# Side-chain replacements in a minibinder against a DUF4864 protein

A tyrosine stands on a strand of the target, a DUF4864 domain-containing protein from an unclassified Pararhizobium, in a site that also includes helices bearing methionine and phenylalanine. The binder is an 80-residue helical protein that meets this surface mainly through its third helix. All structures and changes in binding described here are predictions, not measurements.

Target sequence: MHKIITRAIAATAGAIAMIGLTSGMAAAQNVAAADQTEIQSIIRSQVDAFVTDNSSTAFSFAAPSIKNMFVTEENFMNMVRQQYPQVFRPRTFEFGRLVDGPTGPVQEVYITGPAGKDWLAVYTLEQQADGSWKISGCYLVPDKGAKV

Starting binder: MSEERDPFLKTARPYRKAIRELYEAHFPDDEEARELYEEVERRFEAVESGDGDDAFQPLKSALVQARVAMLYKLERRAAQ

Co-folded model of the target and the binder:
Amino acid sequence: MHKIITRAIAATAGAIAMIGLTSGMAAAQNVAAADQTEIQSIIRSQVDAFVTDNSSTAFSFAAPSIKNMFVTEENFMNMVRQQYPQVFRPRTFEFGRLVDGPTGPVQEVYITGPAGKDWLAVYTLEQQADGSWKISGCYLVPDKGAKV
Amino acid sequence: MSEERDPFLKTARPYRKAIRELYEAHFPDDEEARELYEEVERRFEAVESGDGDDAFQPLKSALVQARVAMLYKLERRAAQ
């Protein structure tokens, strides 16, 4: 005899109803293996586009928030060339962890920049309405724990 | 004069607000987060004071870097 008492005791939820957290929290709880493959393919394709100076392709992988900020492919490429030489011309490029967090997936990438220094690149991604992924930002830190 | 600034600032203001909210809510004692947030504020002040077209690129970069860094810090905290 299965007697499940489904008492929806939701008496304590009211105080945390602040919507300060953005929508990414609900969308990125579980990143499927197919999504991981797509995310890594997008990041690799964008880096390949940087290496071949293909501005339109590189910009096409950027999320709407990035496209709205930089407006043109040229502004975007200039920013990457100036601020992210490690990604613009990597010597080596290896994926690390994909972290599924409250604001969306974050892909770690181990990069050796053109000067031979090791970096951890942190990519954030945003899922589009059609389910595809776009790159919403990148942040680089020196990788003192690199396997060099 | 201000039409080119208006489209950019229309995008940048909500972005700056989101970064400030992340910082104040989650990282008020985090030195790295504070440095990132203060860089955003310095770059915003440079744009508002009319330091020419070259001020926009550093502000755009500061906004993206601060947002990504703070989101990463949140994820590291949640994964702990």

Each variant is made from the working design, the best so far, and compared with it.

## Val68Thr

Binder Val68, on the third helix, rests against target Val122, Thr124, Gly137, Cys138 and Tyr139. What happens when one of its methyl groups becomes a hydroxyl?

Predicted affinity is much higher, and the replacement is kept. Thr68 retains the contacts from Gly137 to Tyr139 and hydrogen-bonds to the backbone of target Cys138. Satisfying a polar backbone group with little change in shape probably explains the gain.

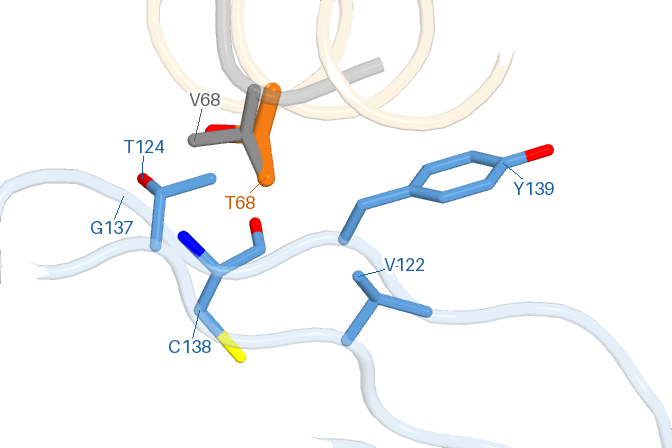
Val68Thr, with the old side chain in gray, the new one in orange, and target residues including Gly137, Cys138 and Tyr139 in blue. Each close-up shows one of several predicted models, with close polar atoms joined by dashes; the text counts only contacts that most of the models share.

## Gln57Asn + Lys60Leu

Earlier on that helix, Gln57 only grazes the target around Asn75 and Met79, while Lys60 lies against target Met69 and Phe70 and bonds to the Met69 backbone. Do a shorter amide and a nonpolar side chain suit these spots?

The pair is favored by the calculation and joins the working design. Asn57 meets target Met79 and hydrogen-bonds to Gln82, while Leu60 stays on Met69 and Phe70. Either a better-placed amide or a better hydrophobic match could be responsible.

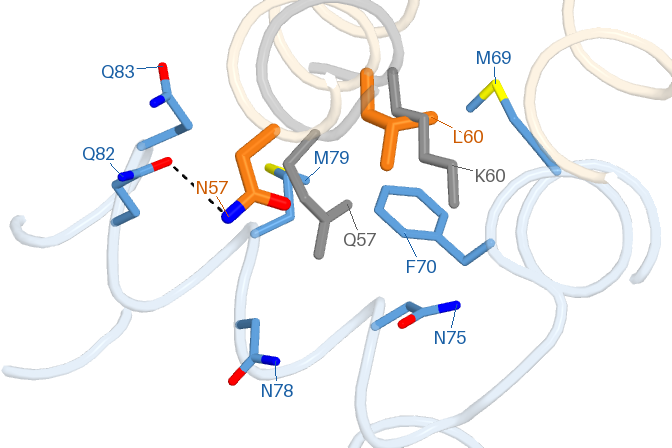
Gln57Asn + Lys60Leu beside target Met69, Phe70, Met79 and Gln82.

## Pro58Ala

Binder Pro58 makes only glancing contact with target Gln82 and Gln83. Does alanine, usually a good helix former, serve better?

Predicted affinity is lower, so proline stays. Ala58 hardly reaches the target, and binder Thr11 loses its contacts with target Asn68 and Met69. The binder may sit differently, but the local contacts do not explain the result.

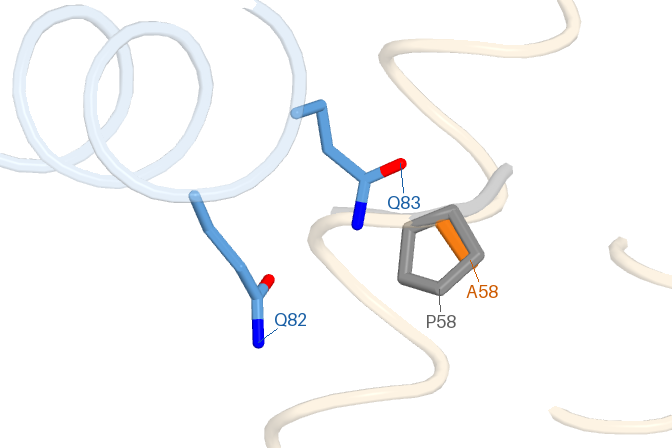
Pro58Ala near target Gln82 and Gln83.

## Asn57Val

Binder Asn57 touches target Met79 and bonds to Gln82. Can a hydrophobic side chain do its job?

The variant is disfavored by the calculation and set aside. Val57 lies against target Asn78 and Met79 but cannot bond to Gln82, and binder Gln65 loses its bond to the backbone of target Leu140. This suggests that the short amide contributes more than packing.

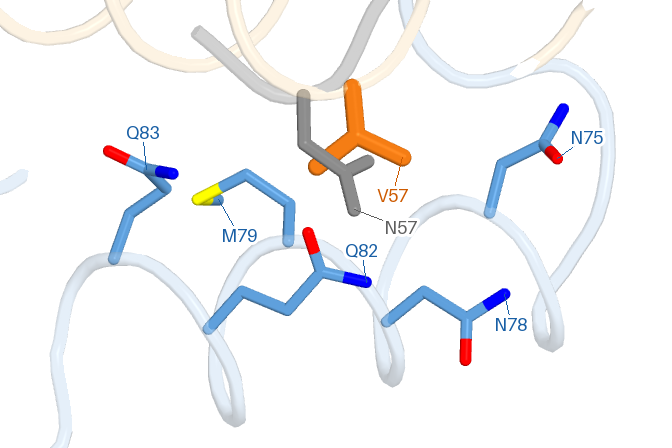
Asn57Val with target Asn78, Met79 and Gln82.

## Ala69Gly

The methyl group of binder Ala69, on the third helix, presses on target Tyr139. What does removing it do?

Predicted affinity rises, and glycine is carried forward. Gly69 scarcely touches the ring, but binder Leu36 now reaches it as binder Glu32 loses its bond there. Binder Gln65 also gains a hydrogen bond to target Tyr84. The extra room may let neighboring side chains settle, outweighing glycine's usual cost in a helix.

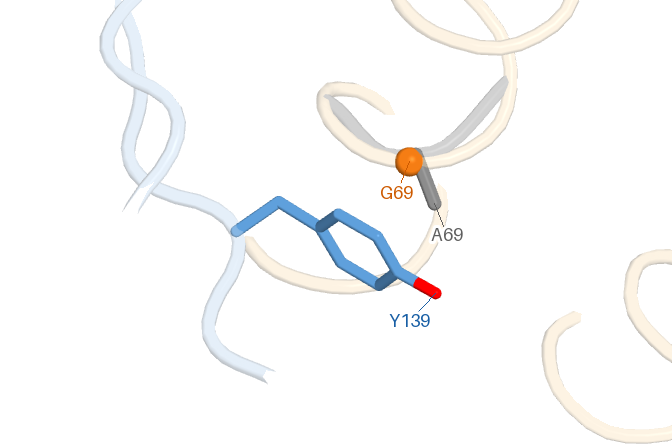
Ala69Gly next to target Tyr139.

## Gln65Trp

Binder Gln65 lies against target Tyr84 and Tyr139, hydrogen-bonding to Tyr84 and the Leu140 backbone. How does a large aromatic ring fare among these tyrosines?

It is strongly disfavored by the calculation, and glutamine remains. Trp65 touches all three residues but makes neither bond, and binder Asn57 loses its bond to target Gln82. Bulk appears to be a poor substitute for these polar links.

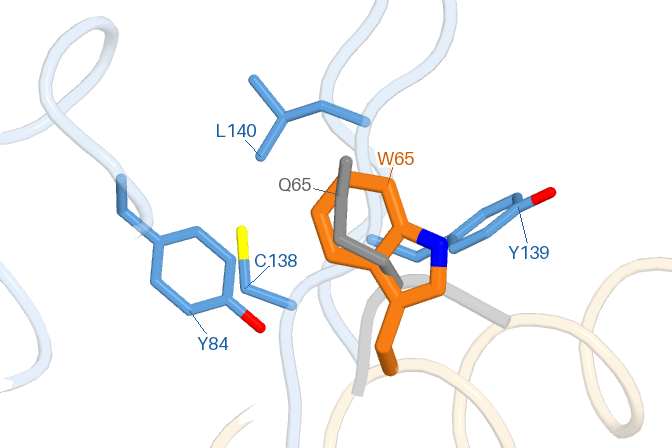
Gln65Trp among target Tyr84, Tyr139 and Leu140.

## Ser61Ala

Binder Ser61, on the third helix, leans on target Gln83. Does its hydroxyl matter?

Predicted affinity is essentially unchanged, and the working design keeps serine. Ala61 touches target Met79 as well as Gln83. With no hydrogen bond to the target at stake, either small residue seems adequate.

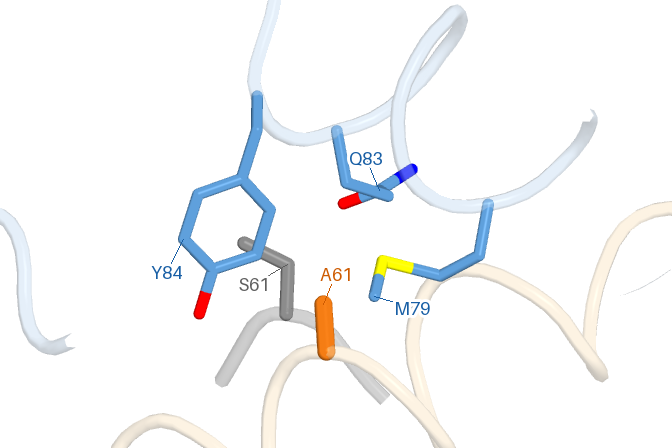
Ser61Ala with target Met79, Gln83 and Tyr84.

## Val64Ser + Glu75Asn

Binder Val64 sits against target Phe70, Gly137 and Cys138. Near the helix's end, Glu75 touches target Val99 and Gly101 and forms a salt bridge with Arg97. What if both become small, neutral and polar?

Predicted affinity falls, and neither replacement is kept. Ser64 bonds to target Tyr84 and the Cys138 backbone, and Asn75 to target Thr103 and the Gly104 backbone. These new hydrogen bonds may not repay the loss of nonpolar surface and a charge pair, though the two effects cannot be separated here.

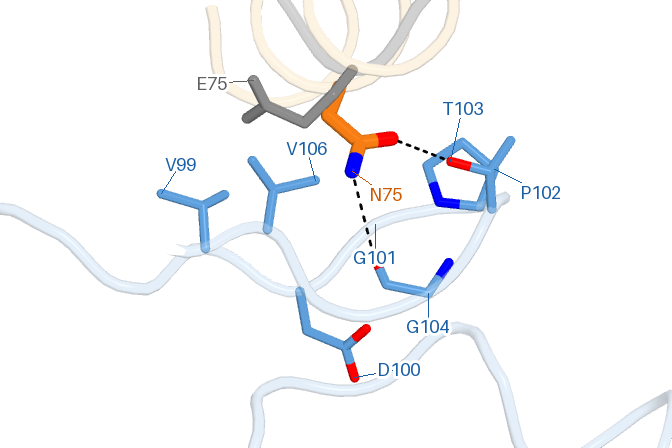
Glu75Asn beside target Gly101, Thr103, Gly104 and Val106.

## Thr11Gly

On the binder's first helix, Thr11 now only brushes target Asn68 and Met69. Is its side chain needed?

The calculation shows no clear preference, so threonine stays. Gly11 is similarly marginal, which suggests that this position carries little of the interface.

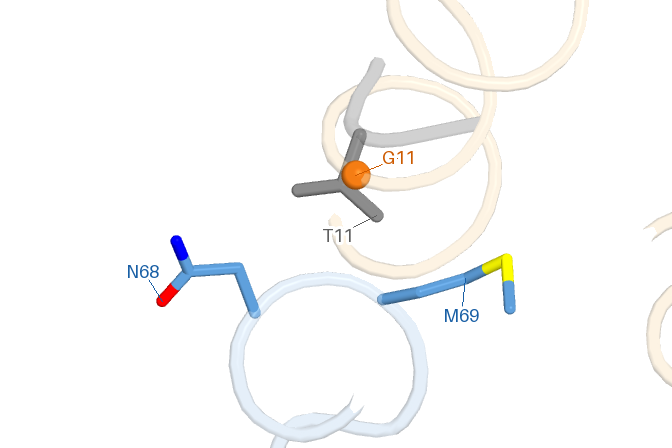
Thr11Gly near target Asn68 and Met69.

## Phe8His + Asn57Ser + Gln65Tyr + Arg76Gln

Binder Phe8, on the first helix, contacts target Phe70, Val71 and Asn75. Asn57 bonds to target Gln82, Gln65 bonds to target Tyr84 and Leu140, and Arg76 skims target Arg97. What comes of changing all four?

Predicted affinity is much lower, and the set is dropped. His8 meets target Met69 and Val71, while Ser57 and Gln76 find no lasting partner. Tyr65 keeps the backbone bond but loses the one to Tyr84. The lost bonds at 57 and 65 are plausible causes, echoing the single replacements there.

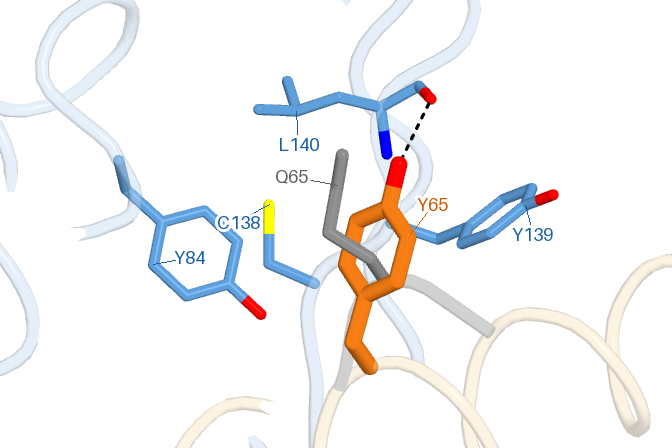
Gln65Tyr with target Tyr84, Tyr139 and Leu140.

## Tyr72Leu

Binder Tyr72 spreads across the target's strands, touching Val106, Leu120, Val122 and Tyr139 and hydrogen-bonding to Glu108. Is leucine enough for this largely nonpolar patch?

The replacement is disfavored by the calculation, so tyrosine is retained. Leu72 reaches target Val106, Val122, Thr124 and Tyr139 but gives up Glu108 and Leu120. The patch probably rewards both the ring's reach and its polar tip.

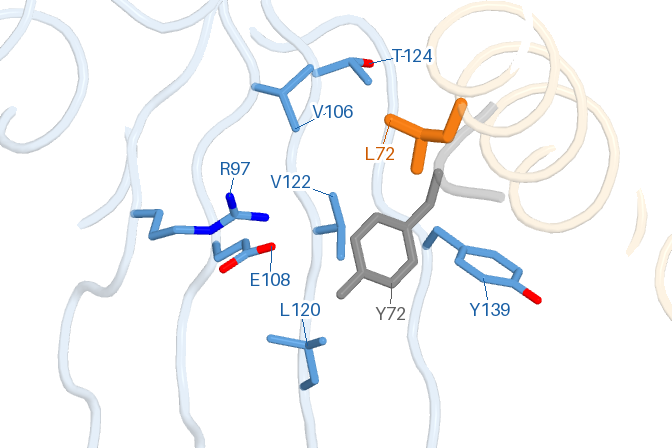
Tyr72Leu against target Val106, Glu108, Leu120, Val122 and Tyr139.

## Glu75Phe

Binder Glu75 pairs with target Arg97 while lying along Val99 and Gly101. How does trading its charge for a ring work out?

Predicted affinity drops, and glutamate stays. Phe75 covers target Val99, Gly101 and Pro102, but the salt bridge goes, and binder Leu71 and Leu74 leave Pro102. The variant containing Asn75 shares these losses, so either may contribute.

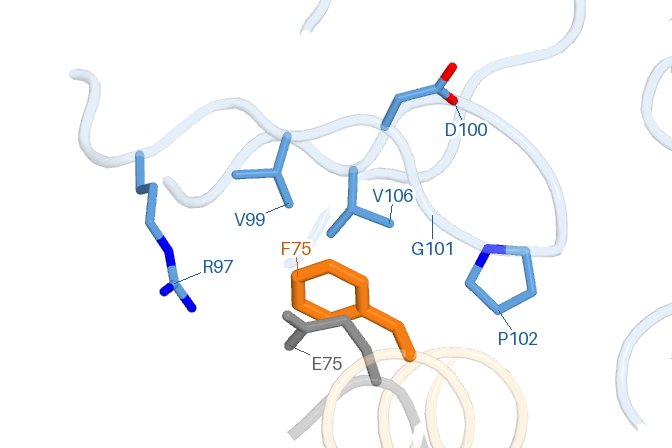
Glu75Phe with target Arg97, Val99, Gly101 and Pro102.

## Arg67Thr

Midway along the third helix, Arg67 has only faint contact with target Thr103, Glu126 and Ser136. Can it be shortened?

The calculation disfavors the variant, leaving arginine in place. Thr67 touches target Ile16, outside the main site, while binder Tyr15 loses a bond to target Ser65 and binder Leu74 leaves target Pro102. The cause may be indirect, perhaps threonine's poorer fit in a helix.

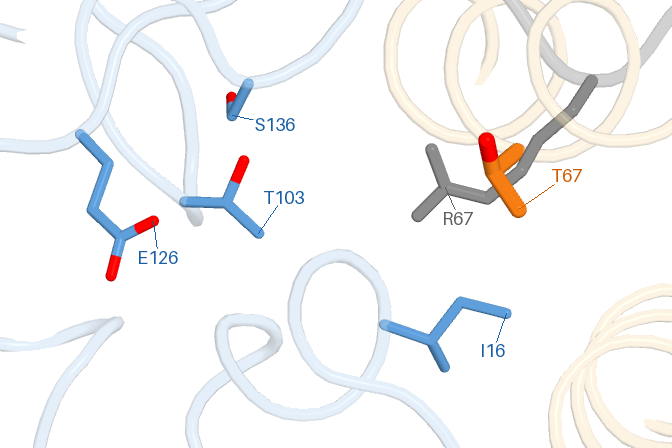
Arg67Thr with target Ile16, Thr103, Glu126 and Ser136.

## Phe8Tyr + Phe56Arg + Pro58Glu + Ser61Ala

Binder Phe8 rests on target Phe70, Val71 and Asn75, and Phe56 has no stable contact with the target. Pro58 grazes target Gln82 and Gln83, and Ser61 touches Gln83. How does this combination fare?

Predicted affinity is higher, and all four enter the working design. Tyr8, Arg56 and Glu58 make little or no contact, while Ala61, neutral on its own earlier, adds target Met79. Elsewhere, binder Asp54 bonds to target Gln82 and binder Arg67 to target Ser65. A shift in seating may be responsible, but no single replacement can take the credit.

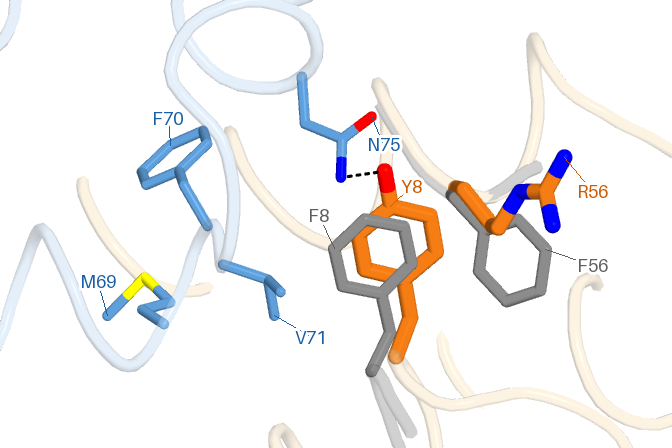
Phe8Tyr + Phe56Arg, shown with target Met69, Phe70, Val71 and Asn75.

## Tyr8Phe

Binder Tyr8 just skims target Met69. Does restoring phenylalanine change anything?

Predicted affinity holds about level, and tyrosine stays. Phe8 makes no persistent contact, so the hydroxyl is unlikely to account for the preceding gain.

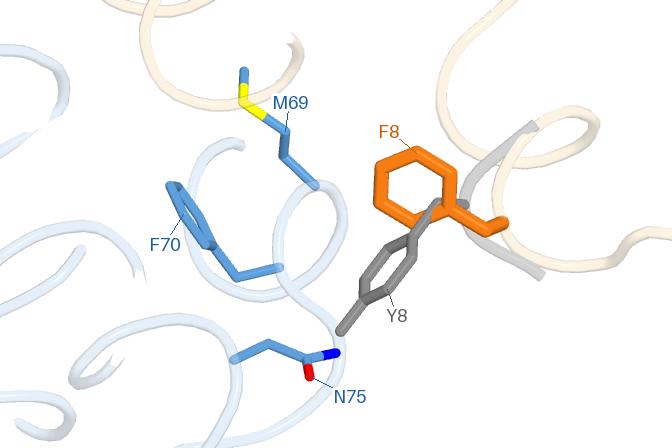
Tyr8Phe with target Met69, Phe70 and Asn75.

## Val64Met

Binder Val64 now nestles against target Met69, Phe70 and Cys138. What does a longer, flexible nonpolar chain do there?

The calculation rates the two about equally, and valine is kept. Met64 gains target Ile66 and Gly137 but leaves Met69. The position seems to tolerate more than one hydrophobic shape.

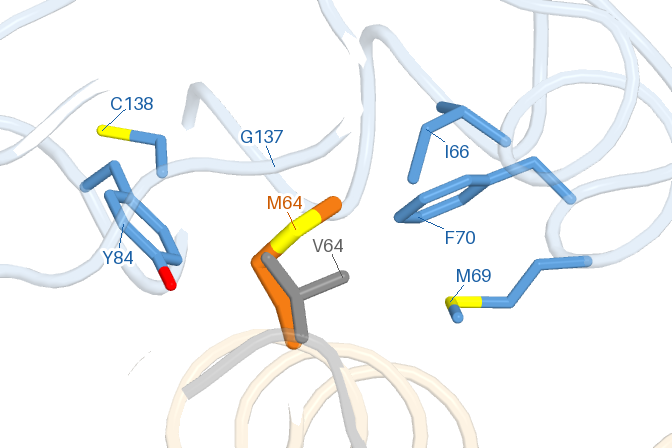
Val64Met among target Ile66, Met69, Phe70, Gly137 and Cys138.

## What the target wants from a binder

The best design carries Phe8Tyr + Phe56Arg + Gln57Asn + Pro58Glu + Lys60Leu + Ser61Ala + Val68Thr + Ala69Gly, and its predicted affinity is much higher than that of the starting binder.

Final binder: MSEERDPYLKTARPYRKAIRELYEAHFPDDEEARELYEEVERRFEAVESGDGDDARNELLAALVQARTGMLYKLERRAAQ

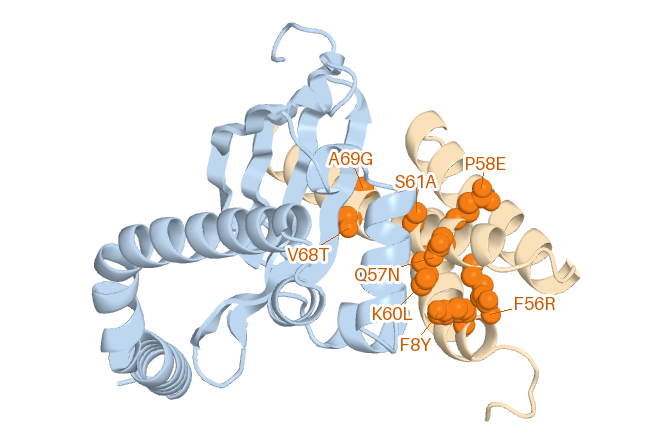
The final complex, with the target in pale blue, the binder in pale orange and side chains that differ from the start as orange spheres.

The predictions favor a third helix with well-placed polar groups around target Tyr139. Binder Thr68 bonds to the target's Cys138 backbone, Gln65 to its Tyr84 and Leu140 backbone, and Tyr72 to its Glu108, while Gly69 appears to leave room for the ring. Toward the target's helices, they favor asparagine at binder position 57, facing target Gln82, and accept a small residue at 61. Nonpolar side chains cover target Met69 and Phe70: leucine at 60, tested only in a pair, and valine at 64, where methionine does about as well.

Arginine at binder position 67 and glutamate at 75 are preferred to the alternatives tried, although the final model lacks the salt bridge to target Arg97. Positions 8 and 11 seem to matter little. The predictions argue against aromatic rings at 65, valine at 57, leucine at 72, and the combined move to small polar residues at 64 and 75, even though it adds hydrogen bonds.